# Nanobody variants against ribosome-binding factor A

The target is ribosome-binding factor A from a Planctomycetota bacterium.

Target sequence: MGERNNRRPDRKTLQLCKQVQHALTFALPETGSDSLLDAYIDEVQPAPDASRLLVSVRTQGDPLEVMQALHANTSRLRSAVAEAITRRKAPELAFQVL

Starting nanobody, numbered sequentially along the chain: QVQLVESGGGVVQPGRSLRLSCAASGFTVSDVWMGWYRQAPGKQRELVASISAVVGRTNYADSVKGRFTISRDNSKNTMYLQMNSLKPEDTAVYYCAKATVDLGKPPDFYWGQGTQVTVSS

Backbone model:
């Protein structure tokens, strides 16, 4: 039976999300940003598929400062993800702070 | 074109209430992180309340917890800040903000022009 419009992601997409979460979790403290010290990756999910992922971040600090720091560290974060998923093109990453 | 327009500010006595509105255009309020900030003269801007994209989790500064409530109404594409039991220390210009981050794209940070809230005896 084919998938519905709100279908569950396939196994490879879920594995990709886990790989991205792991890569970002280790990359955040290496940025040297004070704003990211209290931030952590809560979840990575398809939005809507493996080409673009939504990264949910939690923080005790100012969410806008966290978002600015994520943007300022684009190169480092993209590199960390690209190294973790060497088999294919890196997905686009969108961030939200919970 | 993205716009954020705050309204609802004014001069009130301590203990009274105000409701601020942030009317949005060019995007859907539930699709992005949104927040209320305030800035009093001579002070740094501070986060007052925020609401996360989609699921709508709310956060509040300790100084307003229990008195202020953030909400949104998708049918009017508007975010609100209900401010009860106002105190003189709540006096500030209040700004609404929205933000998203897509790595590899320009950041999408927008601020409104602000609305003045003055609480004085």
């Amino acid at each position: 039976m084919g998938e519905r419009n709100n279908r569950r992601p396939d196994r490879k997409t879920l594995q990709l999300c886990k790989q991205v979460q792991h890569a970002l979790t280790f990359a955040l403290p290496e940025t040297g940003s004070d704003s990211l010290l209290d931030a952590y990756i809560d979840e990575v999910q398809p939005a809507p598929d493996a080409s673009r992922l939504l990264v949910s971040v939690r923080t005790q600090g100012d969410p806008l400062e966290v978002m600015q720091a994520l943007h300022a560290n684009t190169s480092r974060l993209r590199s960390a993800v690209a190294e973790a998923i060497t088999r294919r093109k890196a997905p686009e990453l969108a961030f939200q702070v919970l | 074109q993205v716009q954020l327009v705050e309204s609802g500010g004014g001069v009130v006595q301590p203990g009274r209430s105000l409701r601020l509105s942030c009317a949005a255009s060019g995007f859907t309020v539930s699709d992005v992180w949104m927040g209320w900030y305030r800035q009093a003269p001579g002070k740094q801007r501070e986060l007052v309340a925020s609401i996360s994209a989609v699921v709508g989790r709310t956060n509040y500064a300790d100084s307003v917890k229990g008195r202020f409530t953030i909400s949104r109404d998708n049918s009017k594409n508007t975010m609100y800040l209900q401010m009860n039991s106002l105190k003189p220390e709540d006096t500030a210009v209040y700004y609404c903000a929205k933000a998203t981050v897509d790595l590899g794209k320009p950041p999408d940070f927008y601020w409104g022009q602000g609305t003045q809230v003055t609480v004085s005896s």

All structures and binding outcomes here come from computation rather than experiment.

## CDR3 at the target's helix and strand

The first variant carries P106->H in the binder's CDR3, where the proline only grazes target H71. Predicted affinity falls, and the starting design remains the parent. The variant has no reliable modelled pose. With so little direct contact to lose, a likely explanation is that the rigid proline helps shape the loop.

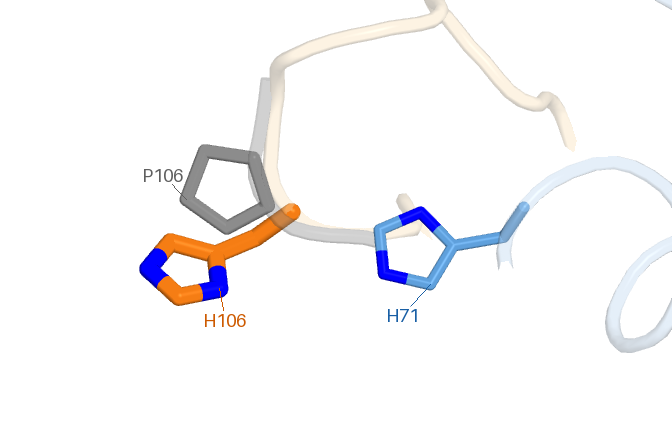
P106->H beside target H71, with the old side chain in gray, the new one in orange and the target residue in blue. Dashes in these pictures mark polar contacts in a single prediction; the text goes by what most predictions agree on, which may be fewer bonds.

L103->I alters a CDR3 leucine that nestles among target T74, L77, R78, L93 and F95 and forms a backbone hydrogen bond with L93. The result is a large predicted loss. No dependable pose emerges. Isoleucine is equal in size and similarly hydrophobic, but it branches closer to the backbone, which suggests that shape matters at this site.

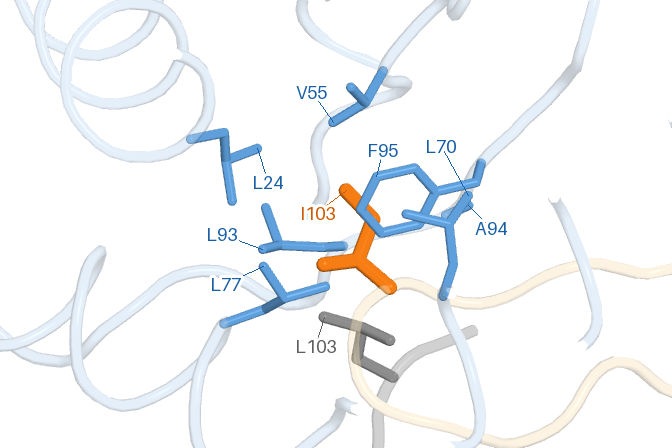
L103->I laid onto the parent's pose, among target residues including L77, L93 and F95.

L103->Y puts an aromatic ring in place of the same leucine, between the target's helical L77 and strand residues L93 and F95. This variant is a far poorer predicted binder than the parent. It cannot be placed with confidence, perhaps because tyrosine is too long, and its hydroxyl too polar, for the space leucine fills.

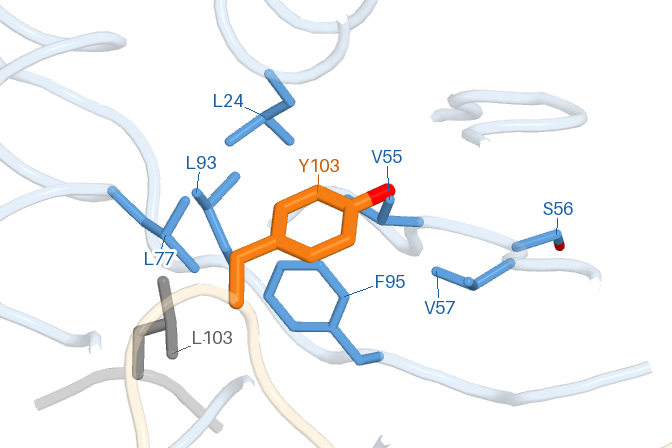
L103->Y superimposed on the parent's pose, with target residues including V55, L77, L93 and F95.

## CDR1 and CDR2

In CDR1, W33->F replaces a tryptophan that rests against P63 and M67 on a target helix. Predicted affinity rises, and this variant becomes the parent. F33 keeps both contacts and adds target L64, so the smaller ring probably fits this hydrophobic patch more closely.

The rest of the interface also adjusts. Binder L47 shifts from target P63 to D62, and binder K105 approaches target R52. Binder A99 and V101 lose their contacts with target M67 and H71, respectively.

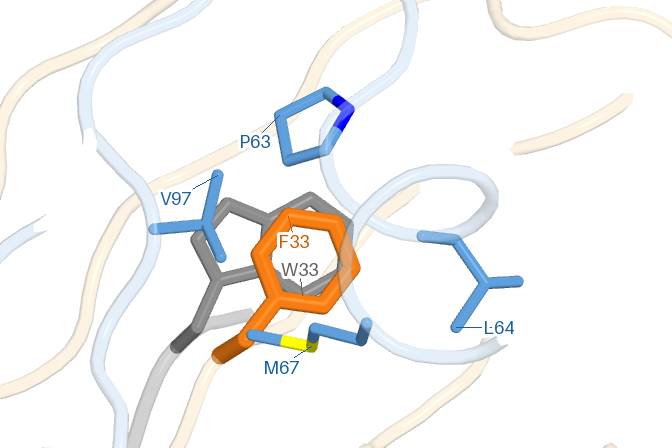
W33->F with target P63, L64, M67 and V97.

A53->P changes a CDR2 alanine that lightly brushes target Q96. Predicted affinity falls sharply, and the model offers no trustworthy pose. Proline restricts the backbone and removes an amide hydrogen, so it may distort CDR2 even though the alanine makes little contact.

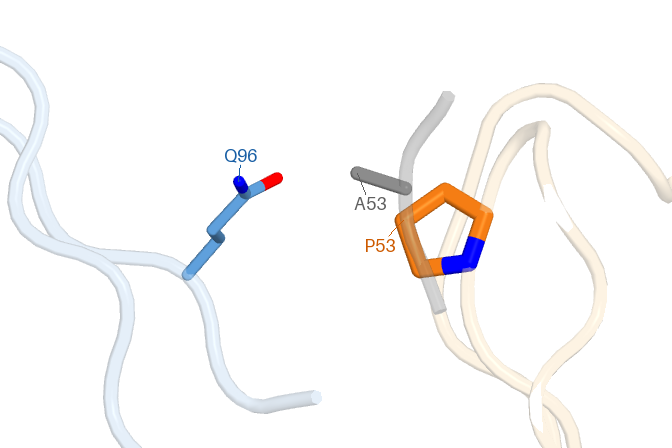
A53->P and target Q96.

## CDR3 and CDR2 along the target's strands

D102->N removes the charge from a CDR3 aspartate that forms a salt bridge with target R52 and lies against target A94. The predicted loss is large. The variant's placement is uncertain, but asparagine closely matches aspartate in size, which points to the missing negative charge as the cause.

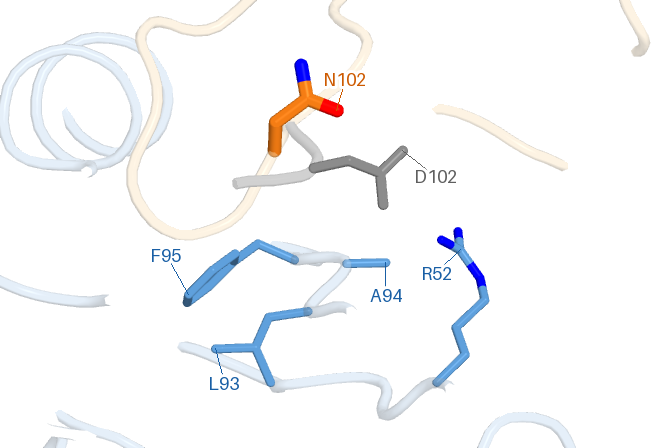
D102->N laid onto the parent's pose, with target R52, L93, A94 and F95.

Further along CDR3, K105->W replaces a lysine that pairs with target E92 while sitting near the like charge of target R52. The variant is a much poorer predicted binder and has no reliable pose. Tryptophan removes any repulsion from R52, but it cannot form a salt bridge, and its bulk may suit this charged surface badly.

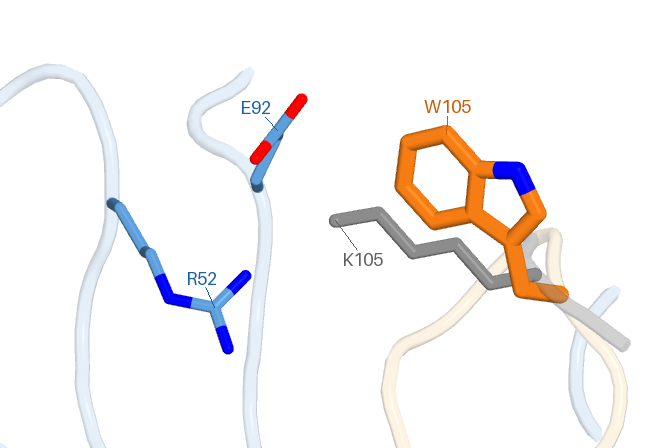
K105->W with target R52 and E92.

S52->L enlarges a serine in the binder's CDR2 that makes only glancing contact with target V97 and L98. Predicted affinity falls steeply. Without a dependable pose the reason is tentative: although those neighbours are hydrophobic, there may be no room for leucine, or the serine hydroxyl may support the loop.

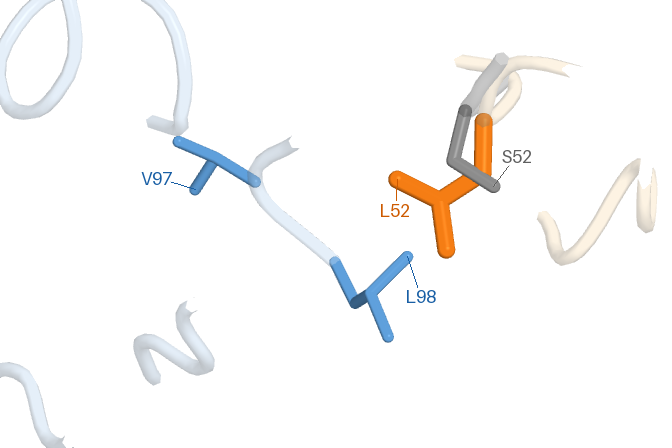
Binder S52->L superimposed on the parent's pose, beside target V97 and L98.

## The margins of the interface

T100->S removes a methyl group from a CDR3 threonine that has no consistent contact with the target. This gives a large predicted gain, and the mutation joins W33->F in the parent. S100 only skims target M67, while neighbouring binder A99 regains its packing against that methionine. These small changes do not fully explain the size of the gain. Losing the branch next to the backbone may let CDR3 settle more comfortably.

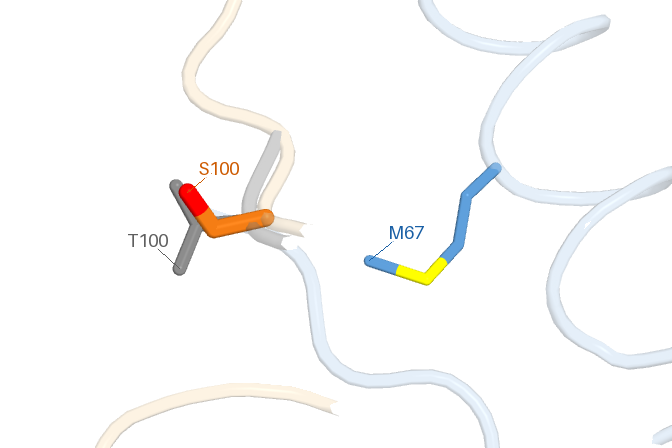
T100->S near target M67.

R57->I replaces a CDR2 arginine that sits close to another positive charge, target R58. Predicted affinity is essentially unchanged, so the parent keeps its arginine. The isoleucine ends the like-charge pairing and just reaches target L98, which suggests that the repulsion costs little.

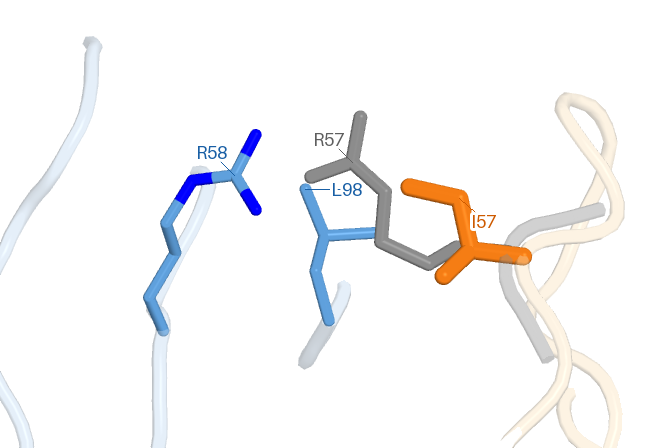
Binder R57->I with target R58 and L98.

G104->S adds a small side chain to a CDR3 position in faint contact with target T74 and R78. The variant is a better predicted binder, and the parent becomes W33->F/T100->S/G104->S. The serine's contacts are also faint, but they are with E92 and L93 on the target strand. Serine is less flexible than glycine and may steady the turn beside binder L103, though the contacts alone do not establish this.

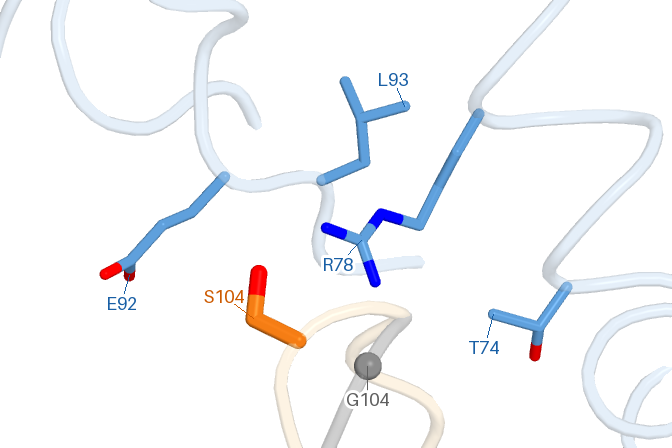
G104->S with target T74, R78, E92 and L93.

## The helix face around target M67

F109->H changes a CDR3 phenylalanine that lies across target L64, M67, Q68 and H71. A large predicted loss follows. The histidine holds no lasting contact with the target, binder F33 loses target L64 and M67, and binder L47 loses target D62. New contacts from binder A97, A99 and V101 to target L64, P63 and H71, respectively, do not compensate. The smaller, more polar ring appears to cover this helix poorly and to unsettle the packing around it.

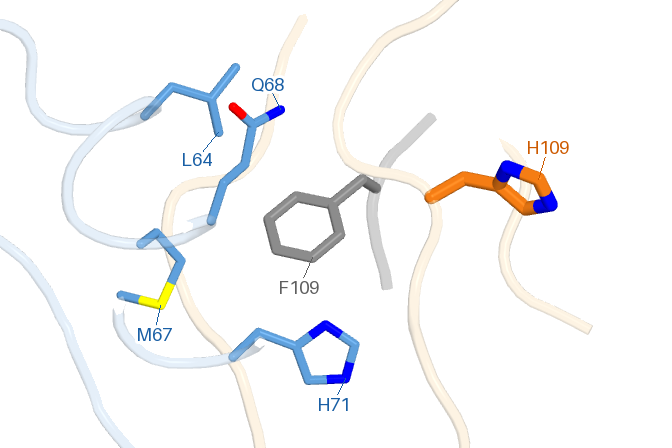
F109->H with target L64, M67, Q68 and H71.

F33->V swaps the CDR1 ring that covers target P63, L64 and M67 for a short, branched side chain. Predicted affinity falls a long way. Valine still touches those residues and adds target V97, but the binder's framework contacts rearrange. Binder Y37 leaves target D62 to hydrogen-bond with target Q68, binder S50 bonds to D62 instead, and binder L47 meets target L64. Binder R57 also moves away from target R58.

The nanobody may be reseating itself less favorably around the smaller residue. Since phenylalanine also outperforms tryptophan, the site seems to prefer a ring of intermediate size.

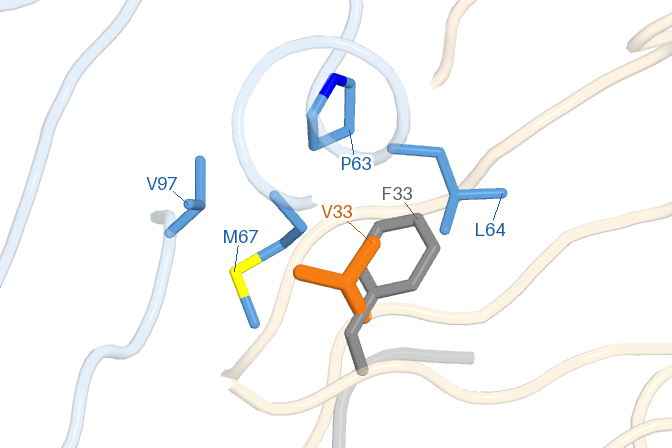
F33->V with target P63, L64, M67 and V97.

## The CDR3 turn

D102->S shortens and neutralizes the binder aspartate that bridges to target R52, touches target A94 and, in this parent, lies near the like charge of target E92. The variant is a far poorer predicted binder. Serine only brushes target T74, L93, A94 and F95, and the salt bridge is gone.

Elsewhere, binder V101 gains target H71 and binder L103 gains a backbone hydrogen bond to target R78, while binder A99 loses target M67 and binder K105 draws away from R52. Both neutral replacements bring large losses, so the charge pair probably outweighs any repulsion from E92.

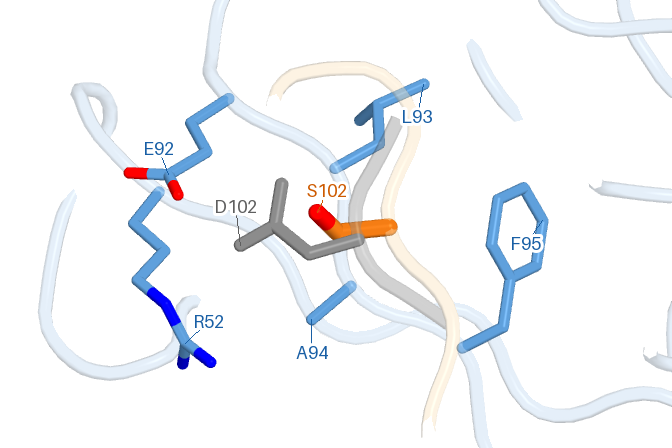
D102->S with target R52, E92, L93, A94 and F95.

K105->T replaces the binder lysine, which in the current parent is near target R52 but has no salt bridge to target E92. Predicted affinity falls heavily, and no convincing pose is found. The parent's contacts do not explain this. Taken with the tryptophan variant, it hints that lysine's charge or flexibility helps the loop beyond any single pairing.

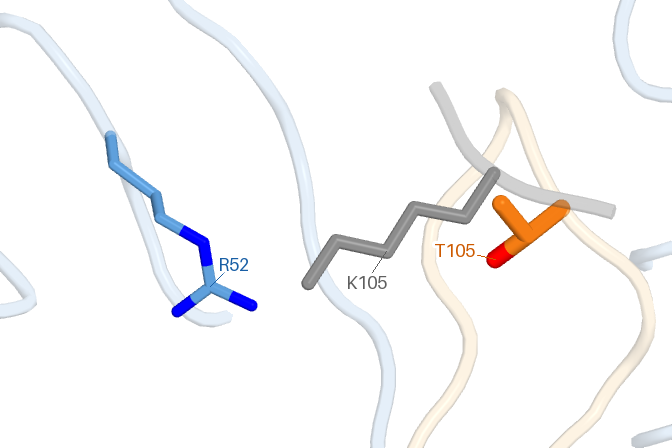
K105->T and target R52.

P106->L puts a hydrophobic side chain in place of the binder proline at the fringe of target H71. The outcome is a large predicted loss, with no secure placement on the target. Histidine and leucine differ chemically, yet both do worse than proline, which supports a role for its ring in constraining the backbone.

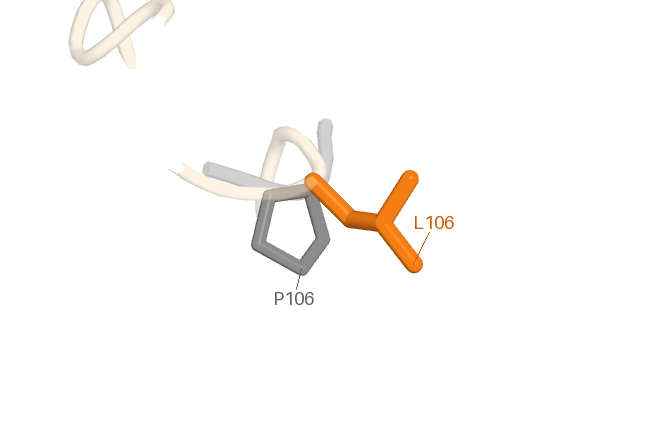
Close-up of P106->L in the binder.

## The CDR2 edge and the CDR3 core

R57->Q exchanges the CDR2 arginine, which lies against target L98 and near target R58, for a neutral polar residue. Predicted affinity stays about level, and the mutation is not carried forward. Glutamine keeps the L98 contact without the charge. As with isoleucine, removing the apparent repulsion brings no clear benefit, possibly because solvent screens it.

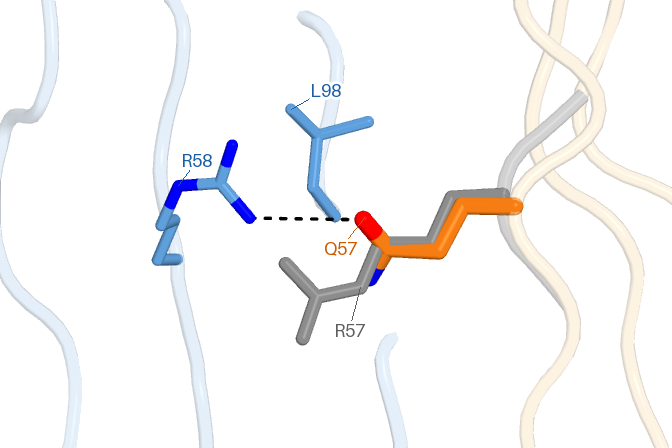
Binder R57->Q with target R58 and L98.

A99->L enlarges a CDR3 alanine that sits against target M67. This makes a much poorer predicted binder, whose pose is uncertain. Binder F33, V101 and F109 already gather around the same methionine, so leucine probably overcrowds the site.

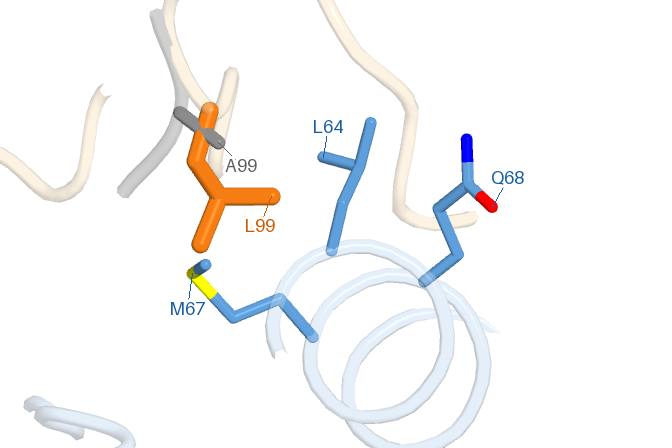
A99->L laid onto the parent's pose, with target L64, M67 and Q68.

L103->T puts a smaller, polar residue in place of the binder leucine that contacts target T74, L77, R78, L93 and F95. Predicted affinity falls far below the parent's. Threonine retains only the F95 contact and loses the backbone hydrogen bond to L93. Together with the isoleucine and tyrosine variants, this suggests a pocket matched to leucine's reach and shape.

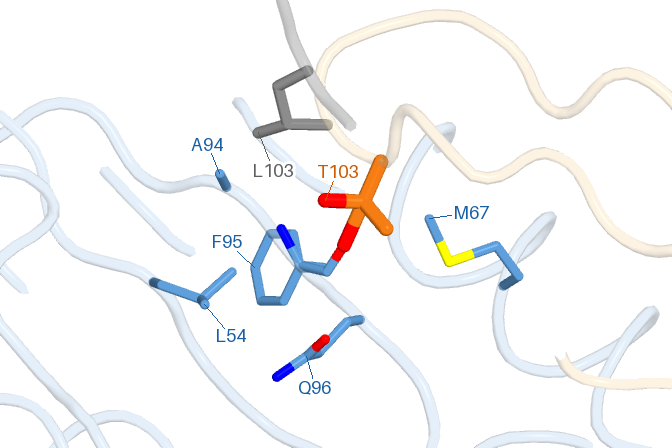
L103->T with the parent laid onto the variant's pose, near target residues including M67, A94 and F95.

## The whole interface

The best design is W33->F/T100->S/G104->S. It is a far better predicted binder than the starting nanobody, and its interface is modelled with confidence.

Its sequence: QVQLVESGGGVVQPGRSLRLSCAASGFTVSDVFMGWYRQAPGKQRELVASISAVVGRTNYADSVKGRFTISRDNSKNTMYLQMNSLKPEDTAVYYCAKASVDLSKPPDFYWGQGTQVTVSS

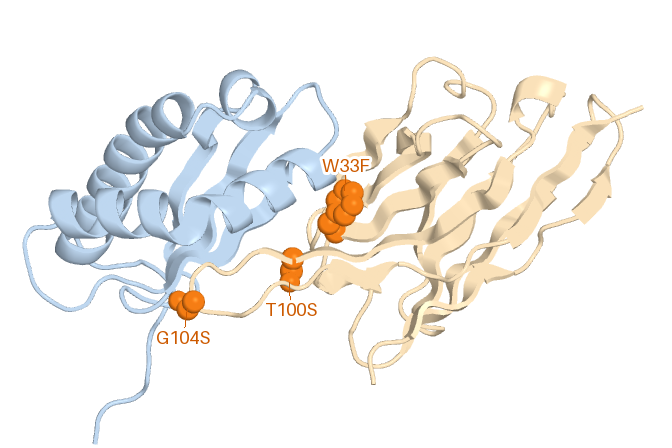
The whole complex, with the target in pale blue, the binder in pale orange and the side chains that differ from the start as orange spheres.

The predictions favor closely fitted hydrophobic cover for the target helix bearing P63, L64 and M67. On the binder, that means phenylalanine at 33 and 109 and a small alanine at 99. Binder Y37, L47, P107 and W111 add contacts from target D62 to H71, although no variant tests them.

Along the target strand, binder V101 and L103 form backbone hydrogen bonds with target F95 and L93. The predictions prefer leucine at 103 to fill the space between helix and strand, and aspartate at 102 to pair with target R52. Around these anchors they favor serine at binder positions 100 and 104, lysine at 105 and proline at 106, possibly through effects on loop shape. Binder position 57 is tolerant, with arginine, isoleucine and glutamine faring alike.

The changes to avoid, by these predictions, are added bulk at binder positions 52 and 99, proline at 53, a neutral residue at 102, and loss of the hydrophobic ring at 33 or 109. Replacing binder L103, K105 or P106 is also disfavored in every variant tried.